Target, a halobacterial output domain-containing protein from Halobacteria (possibly a single domain of it): MSQIQTVETESRSVSQAVIDAVAAVEGTPPTELTPPLYDVVDPEALENVFAGKASLGKVVFNYNSYEVSVEADGHVAVEDHAR

Starting binder, a 126-residue nanobody (VHH): QVQLVESGGGLVQAGGSLRLSCAASGRLPSIVPMGWYRQAPGKQRELVAAITSNGVLAYGDFVKGRFTISRGNAKNTVYLQMNSLSVEDTAVYYCAAGARASGSISALGEENMDYWGQGTQVTVSS

Structure prediction before any mutation:
């Protein structure tokens, strides 16, 4: 059964929202999430892709067995596509 | 030399679907960033969708879930599945590729694409 977790960035960084969302699906504390986010995607590039000229609406990448999507409106979704 | 060959464009009714294909030929030493850009008359060329060497995807803000980029089994082949097309999607769609492998989102920028196809026309009628 696929598990979907949706988190809004709100007052936290995009990187922290991703970590929180993936950790929630894993059932682990965010501080114990492995591998660290920087092994998966450049966190600075992820933060900056939405901060500059606004042509991008969505970025998608894999983190462990999950597909993570980050939208320009602050939604972060984590879904298990390893079926 | 490297050539990018697009196919799959054409005329389609609003609400319809098209699948664009692009294959890179020539001497690319590795899997490279690739993507689709489009340009409508009187508008600037804009990113539609792109994929890094290691599978990070980026989509333009206008895509809104309607289009999906994917890699094919052949080295440096990409597809663009375009659903729910509207007249505003009418444009020439260009395939683009970088010269080197990169997993960086920045490599998907227009200025970092080294090779460009001739473009394929997509026309959406009402």
């Amino acid at each position: 059964m696929s598990q979907i977790q949706t988190v809004e960035t709100e007052s936290r960084s995009v990187s922290q929202a991703v970590i929180d969302a993936v950790a929630a699906v894993e059932g682990t504390p965010p501080t114990e999430l492995t591998p660290p986010l920087y092994d998966v995607v450049d966190p600075e590039a992820l933060e900056n892709v939405f901060a500059g000229k606004a042509s991008l609406g969505k970025v998608v990448f894999n983190y462990n067995s999950y597909e993570v999507s980050v939208e320009a409106d602050g939604h972060v979704a984590v879904e298990d596509h390893a079926r | 030399q490297v050539q990018l060959v697009e196919s799959g464009g054409g005329l389609v009714q609003a609400g319809g679907s098209l699948r664009l294909s692009c294959a890179a030929s020539g001497r690319l030493p590795s899997i490279v960033p690739m993507g689709w850009y489009r340009q409508a008359p009187g508008k600037q060329r804009e990113l539609v969708a792109a994929i890094t060497s290691n599978g990070v995807l980026a989509y333009g803000d206008f895509v809104k879930g309607r289009f999906t980029i994917s890699r094919g089994n052949a080295k440096n082949t990409v597809y663009l599945q375009m659903n729910s097309l509207s007249v505003e999607d009418t444009a020439v769609y260009y395939c683009a590729a970088g010269a080197r492998a990169s997993g960086s989102i920045s490599a998907l920028g227009e200025e970092n694409m080294d090779y460009w196809g001739q473009g394929t026309q997509v026309t959406v009628s009402s």

Residues are numbered sequentially along each chain, not by an antibody scheme. Nothing was measured; all structures and effects on binding were predicted by a model.

The site comprised a target strand (Gly57 to Phe61), the loop preceding it and a neighbouring helix. In the binder's CDR2, Leu57 formed a backbone hydrogen bond with target Val60, and Tyr59 paired likewise with target Gly57 and Lys58. Binder Val56 lay against target Phe61, binder Ala58 and framework Leu47 met target Leu56, and framework Asp61 bonded through its backbone to target Ser55. From CDR3, Ile105 rested on Ala45, Leu46 and Val49 of the target helix.

## Variant 1: L28I and L57T

Engineered into the starting sequence, L28I and L57T loosened predicted binding. Binder position 28, in CDR1, made no stable target contact with either residue. Thr57 kept the backbone pairing with target Val60 but traded packing for another hydrogen bond to that residue's backbone. The lost nonpolar contact was the likelier cause, although neither change was tested alone.

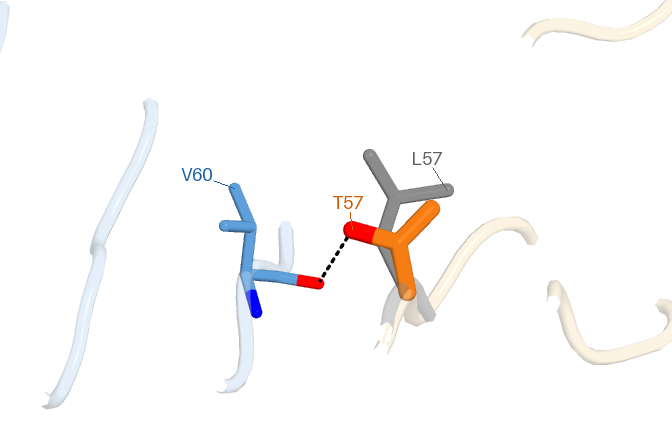
L57T beside target Val60, with the old side chain in gray, the new one in orange and the target in blue. Here and below, any dashes link polar atoms that lie close in one sampled model; the discussion ignores those that don't recur across predictions.

## Variant 2: G55I and I105L

The computed verdict on G55I with I105L was strongly detrimental. In the parent sequence, Gly55 grazed target Val60 and Ile105 sat on the target helix. The variant could not be placed reliably, so its contacts offered no explanation.

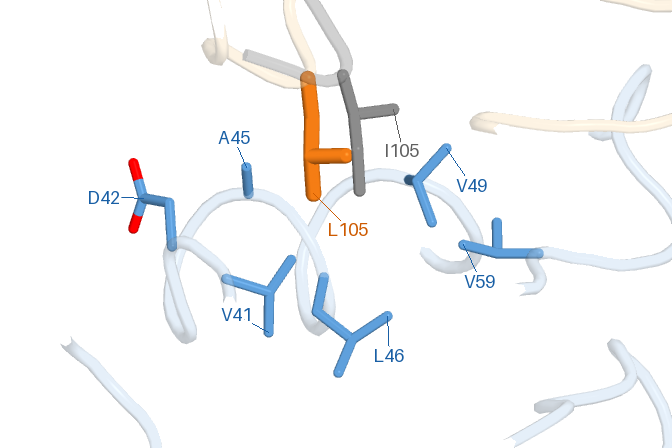
I105L overlaid on the parent pose, near target Ala45, Leu46 and Val49.

## Variant 3: L57I and A58D

After L57I and A58D, the binder was predicted to hold the target far more loosely than the parent sequence did. No dependable binding mode emerged. Binder Ala58 had lain against target Leu56, where a carboxylate would probably be costly to bury, but branching at binder position 57 could also have disturbed the fit on target Val60.

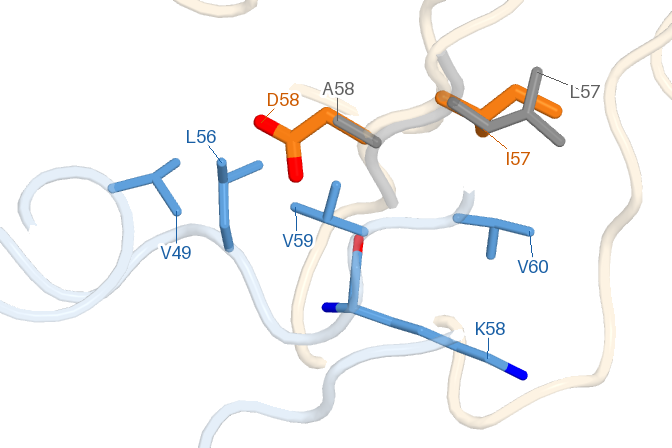
L57I and A58D overlaid on the parent pose, near target Leu56, Val59 and Val60.

## Variant 4: L57W

Introduced alone, L57W weakened modelled binding. Trp57 retained the backbone bond and packing with target Val60 and also reached target Phe61 and Asn62. The added contacts did not explain the decline; the rigid indole may have fitted the strand less comfortably than an aliphatic chain.

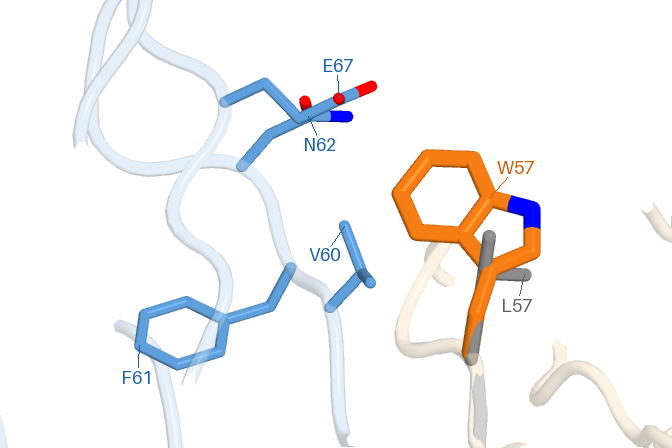
L57W with target Val60, Phe61, Asn62 and Glu67.

## Variant 5: V56D and Y59I

The V56D and Y59I variant was predicted to be detrimental. Asp56 still met target Phe61, and Ile59 kept the strand pairing and its packing on target Lys58. Elsewhere, binder Leu47 and Ala58 left target Leu56, Ile105 exchanged target Leu46 for Val59, and binder Glu111 formed a salt bridge with target Lys53. The new bridge apparently did not offset the lost packing or the charge placed beside an aromatic ring.

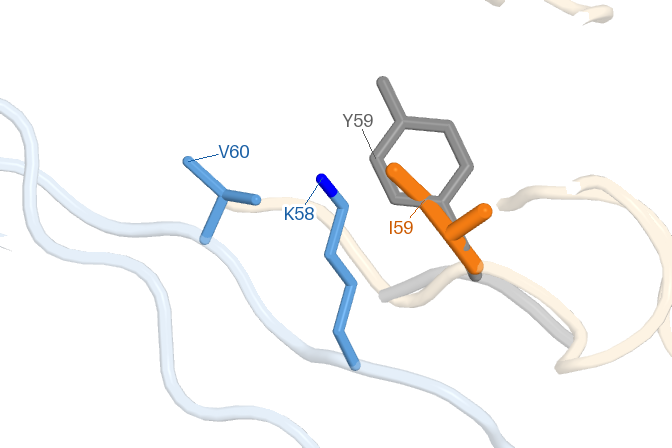
Y59I with target Lys58 and Val60.

## Variant 6: L57R and A58D

With L57R and A58D, the expected hold on the target was much weaker than that of the parent sequence. Charged residues replaced the nonpolar partners of target Val60 and Leu56, and no credible complex formed. The repeated outcome with Asp58 cast suspicion on it without isolating it.

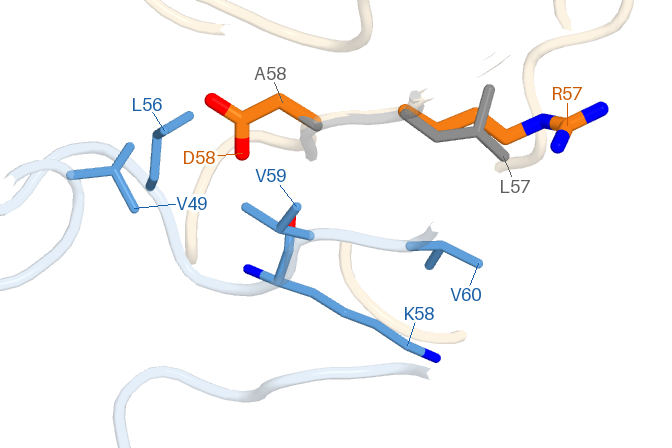
L57R and A58D overlaid on the parent pose, near target Leu56, Lys58 and Val60.

## Variant 7: A58L and I105F

Built into the parent sequence, A58L and I105F tightened predicted binding. Leu58 kept the contact with target Leu56, while Phe105 retained target Ala45, Leu46 and Val49 and extended to Val59. The larger hydrophobic side chains plausibly filled more of the space between helix and strand, though their contributions were not separated. Both were carried forward.

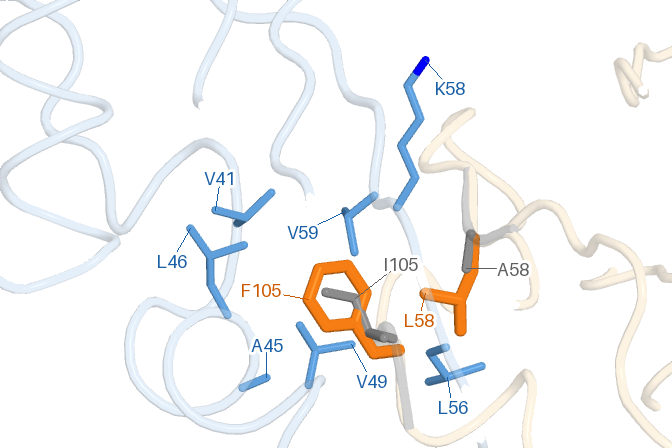
I105F and A58L with target Ala45, Leu46, Val49, Leu56 and Val59.

## Variant 8: V56W and F105L

The modelled effect of V56W with F105L was severely detrimental. Binder Val56 had touched target Phe61, and Phe105 had spanned helix and strand, but the variant's placement was uncertain. Crowding by tryptophan and a poor fit of leucine, also present in variant 2, were both possible.

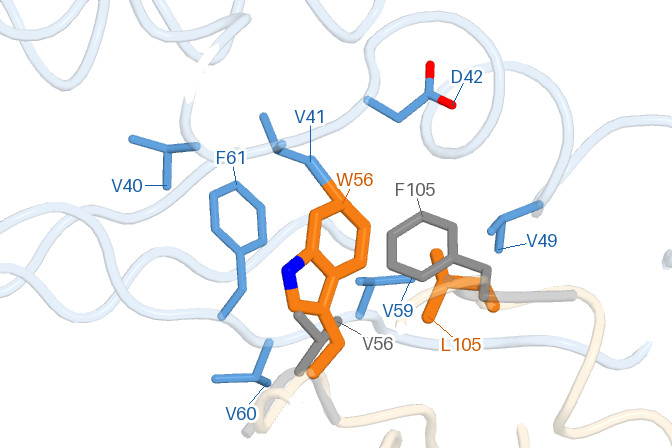
F105L and V56W with target Val41, Val49, Val59 and Phe61.

## Variant 9: L57M

After L57M, the binder was predicted to grip the target more tightly than the parent sequence did. Met57 preserved the backbone bond and packing with target Val60, while binder Leu58 shifted from target Leu56 to Val59. The flexible, unbranched chain may have settled better against the strand, although the contacts showed no clear cause. Met57 joined the parent sequence.

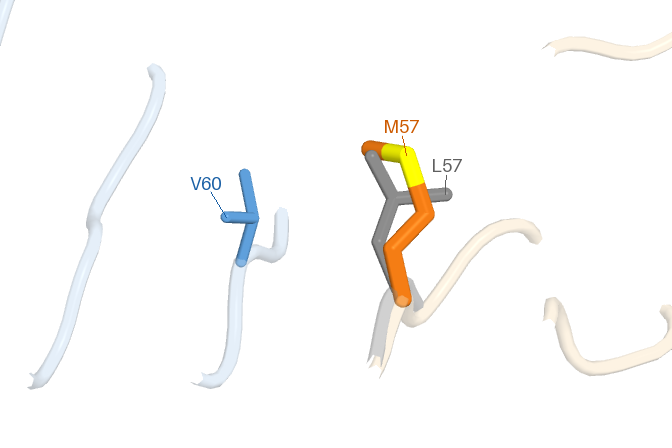
L57M beside target Val60.

## Variant 10: M57K and F105I

Together, M57K and F105I greatly loosened computed binding. Lys57 kept the backbone bond to target Val60 but no longer packed against it, and Ile105 lacked a contact that Phe105 made with target Val41 in the parent sequence. Binder Leu47 and Leu58 also lost target Leu56 and Val59, respectively. The pattern suggested that strand pairing needed support from hydrophobic packing.

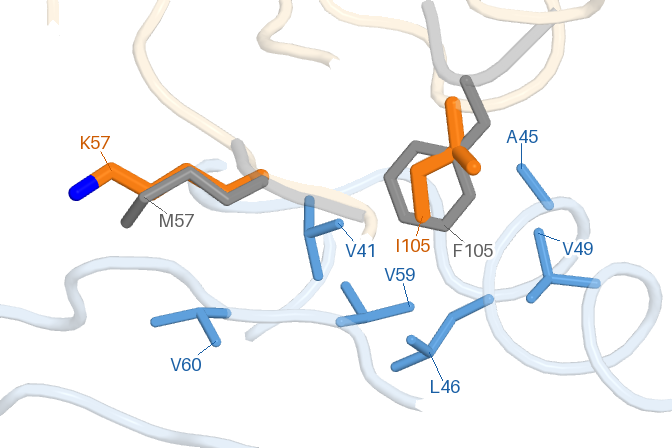
F105I and M57K with target Val41, Val49, Val59 and Val60.

## Variant 11: L58Y and Y59H

The prediction for L58Y with Y59H was strongly unfavorable. Binder Leu58 had contacted target Val59, and Tyr59 had covered target Lys58 and Val60. The variant had no trustworthy orientation, leaving excess bulk at position 58 and a smaller, more polar ring at 59 as conjectures.

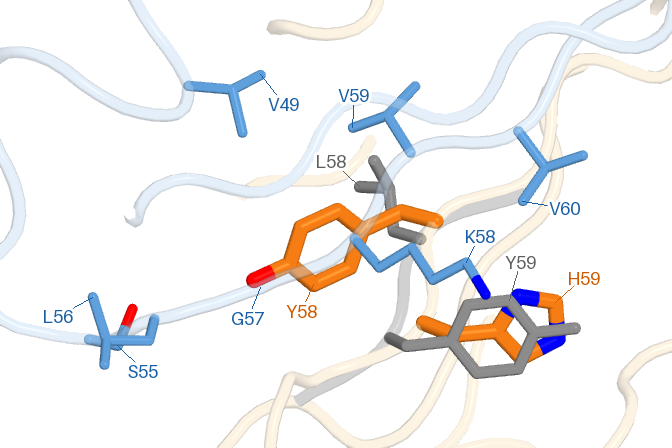
L58Y and Y59H with target Leu56, Lys58, Val59 and Val60.

## Variant 12: F105V and G109L

Carrying F105V and G109L, the modelled binder held on more tightly than the parent sequence. Val105 kept target Ala45, Val49 and Val59 but gave up Val41 and Leu46, while Leu109 in CDR3 only brushed target Val49 and Leu56. Binder Ser104 gained a hydrogen bond to target Asp42, Val56 reached target Val41, and Leu58 moved from target Val59 back to Leu56. The smaller valine may have let its neighbours approach, but Leu109 could also have contributed. Both changes were retained.

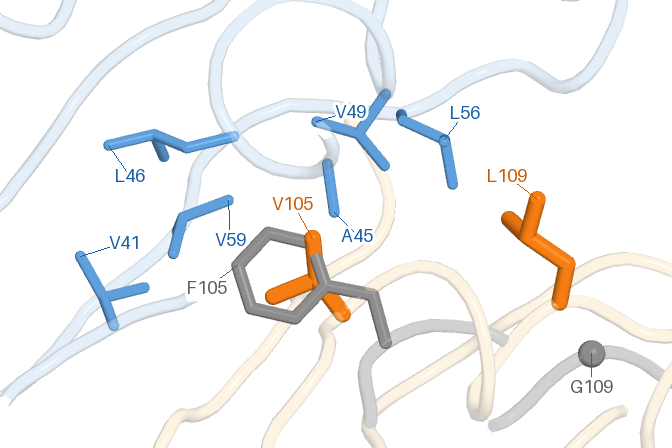
F105V and G109L with target Ala45, Val49, Leu56 and Val59.

## Variant 13: Y59S and V105M

Placed in the parent sequence, Y59S and V105M sharply reduced predicted binding. Ser59 maintained the backbone pairing but lost tyrosine's packing on target Lys58 and Val60. Met105 touched target Leu46 instead of Val49, and binder Ser104 separated from target Asp42. Losses in either loop could have accounted for the result.

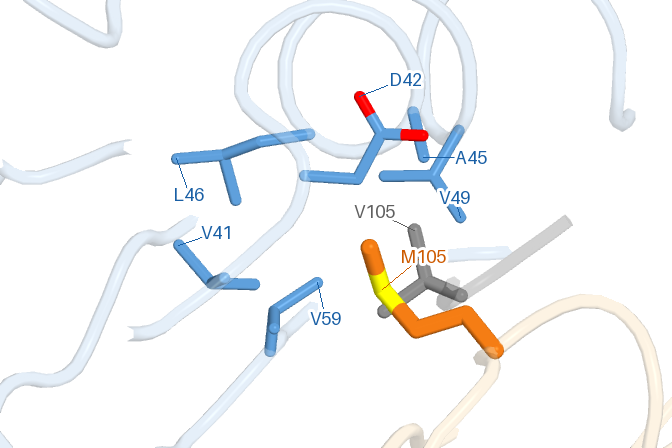
V105M with target Asp42, Ala45, Leu46, Val49 and Val59.

## Variant 14: G55E and V56F

The computed verdict on G55E with V56F was highly detrimental. Glu55 merely skimmed target Val60 and Phe61, and Phe56 added target Val40 to its contacts with Val41 and Phe61. However, binder Leu47 lost target Leu56, Tyr59 stopped packing against target Lys58, and Asp61 lost its bond to target Ser55. Bulk at one end of the paired strand may have lifted the other.

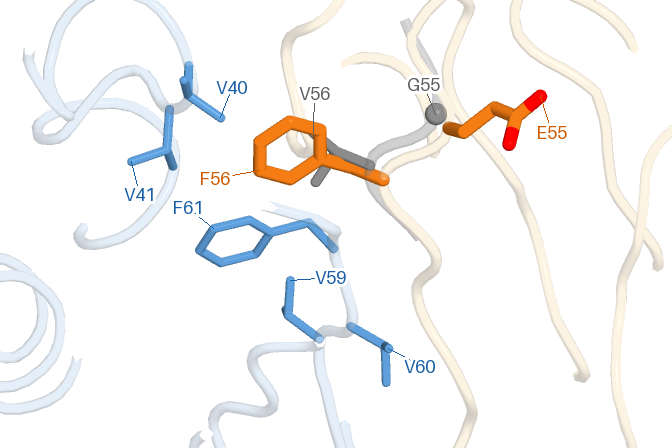
V56F and G55E with target Val40, Val41, Val60 and Phe61.

## Variant 15: S104I and L109I

After S104I and L109I, the binder was expected to hold far more loosely than the parent sequence. Ile104 lacked the hydroxyl suited to bonding with target Asp42 and made only glancing contact there and at Ala45. Ile109 had no persistent contact, and binder Leu47 lost target Leu56. The missing hydrogen bond was a plausible cause, though not an isolated one.

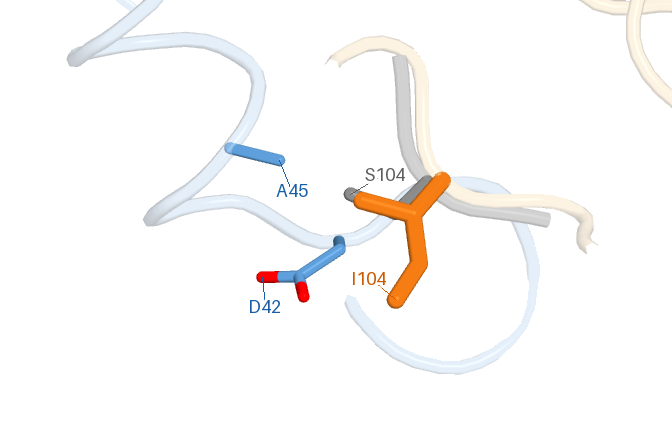
S104I with target Asp42 and Ala45.

## Variant 16: Y59L and V105I

Engineered into the parent sequence, Y59L and V105I greatly weakened modelled binding. Leu59 kept the strand pairing and target Lys58 but lost Val60. Ile105 touched the same residues as valine, yet binder Ser104 again parted from target Asp42. Reduced strand coverage, a displaced CDR3 or both may have been responsible.

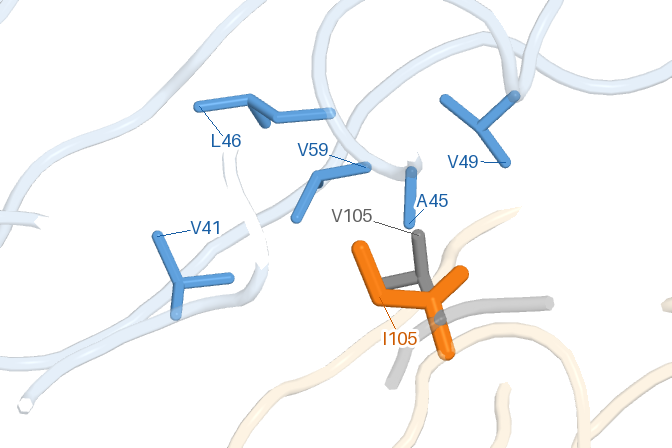
V105I with target Ala45, Val49 and Val59.

## Variant 17: L58N

The L58N variant was predicted to be strongly detrimental. Binder Leu58 had nestled against target Val49 and Leu56, whereas Asn58 yielded no reliable complex. Since the two side chains are similar in size, this single change pointed to polarity as the problem, in keeping with both Asp58 variants.

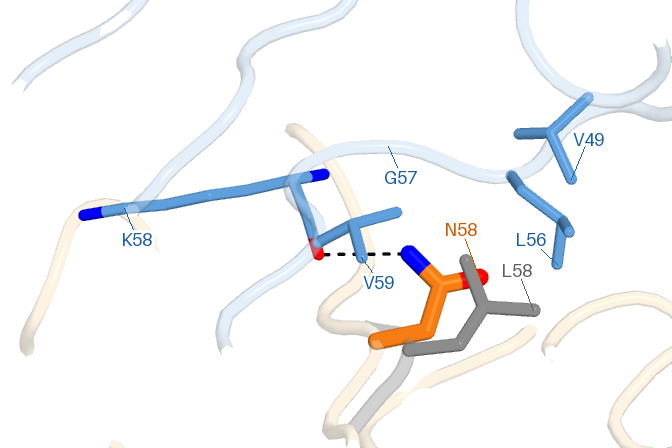
L58N with target Val49, Leu56 and Val59.

## Final design and site preferences

Variant 12 ranked best overall: QVQLVESGGGLVQAGGSLRLSCAASGRLPSIVPMGWYRQAPGKQRELVAAITSNGVMLYGDFVKGRFTISRGNAKNTVYLQMNSLSVEDTAVYYCAAGARASGSVSALLEENMDYWGQGTQVTVSS

It carried L57M, A58L, I105V and G109L relative to the start. Its predicted binding was far better, and its interface was modelled with confidence.

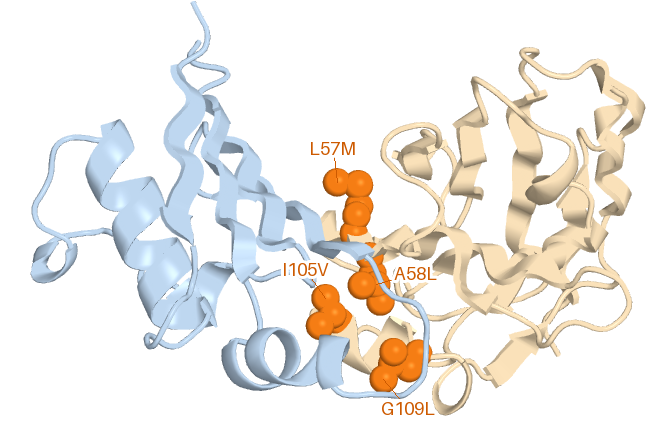
The final complex, with the target in pale blue, the binder in pale orange and side chains that differ from the start as orange spheres.

The predictions favored a binder that paired its backbone with the target strand and loop through positions 57, 59 and 61, supported by closely fitted nonpolar side chains. In CDR2, these were compact Val56 against target Val41 and Phe61, flexible Met57 on target Val60, aliphatic Leu58 against target Val49 and Leu56, and aromatic Tyr59 across target Lys58 and Val60. Framework Leu47 also covered target Leu56. In CDR3, the preferred combination was a small hydrophobic Val105 between helix and strand, Ser104 bonded to target Asp42, and Leu109 at the periphery.

The predictions most directly disfavored polar asparagine at binder position 58 and bulky tryptophan at 57. Paired changes also argued, less conclusively, against charges at 55 to 58, large rings at 56 or 58, leucine or methionine at 105, and replacing Tyr59 or Ser104. Additional contacts at one position did not ensure better predicted binding, particularly when others were lost elsewhere.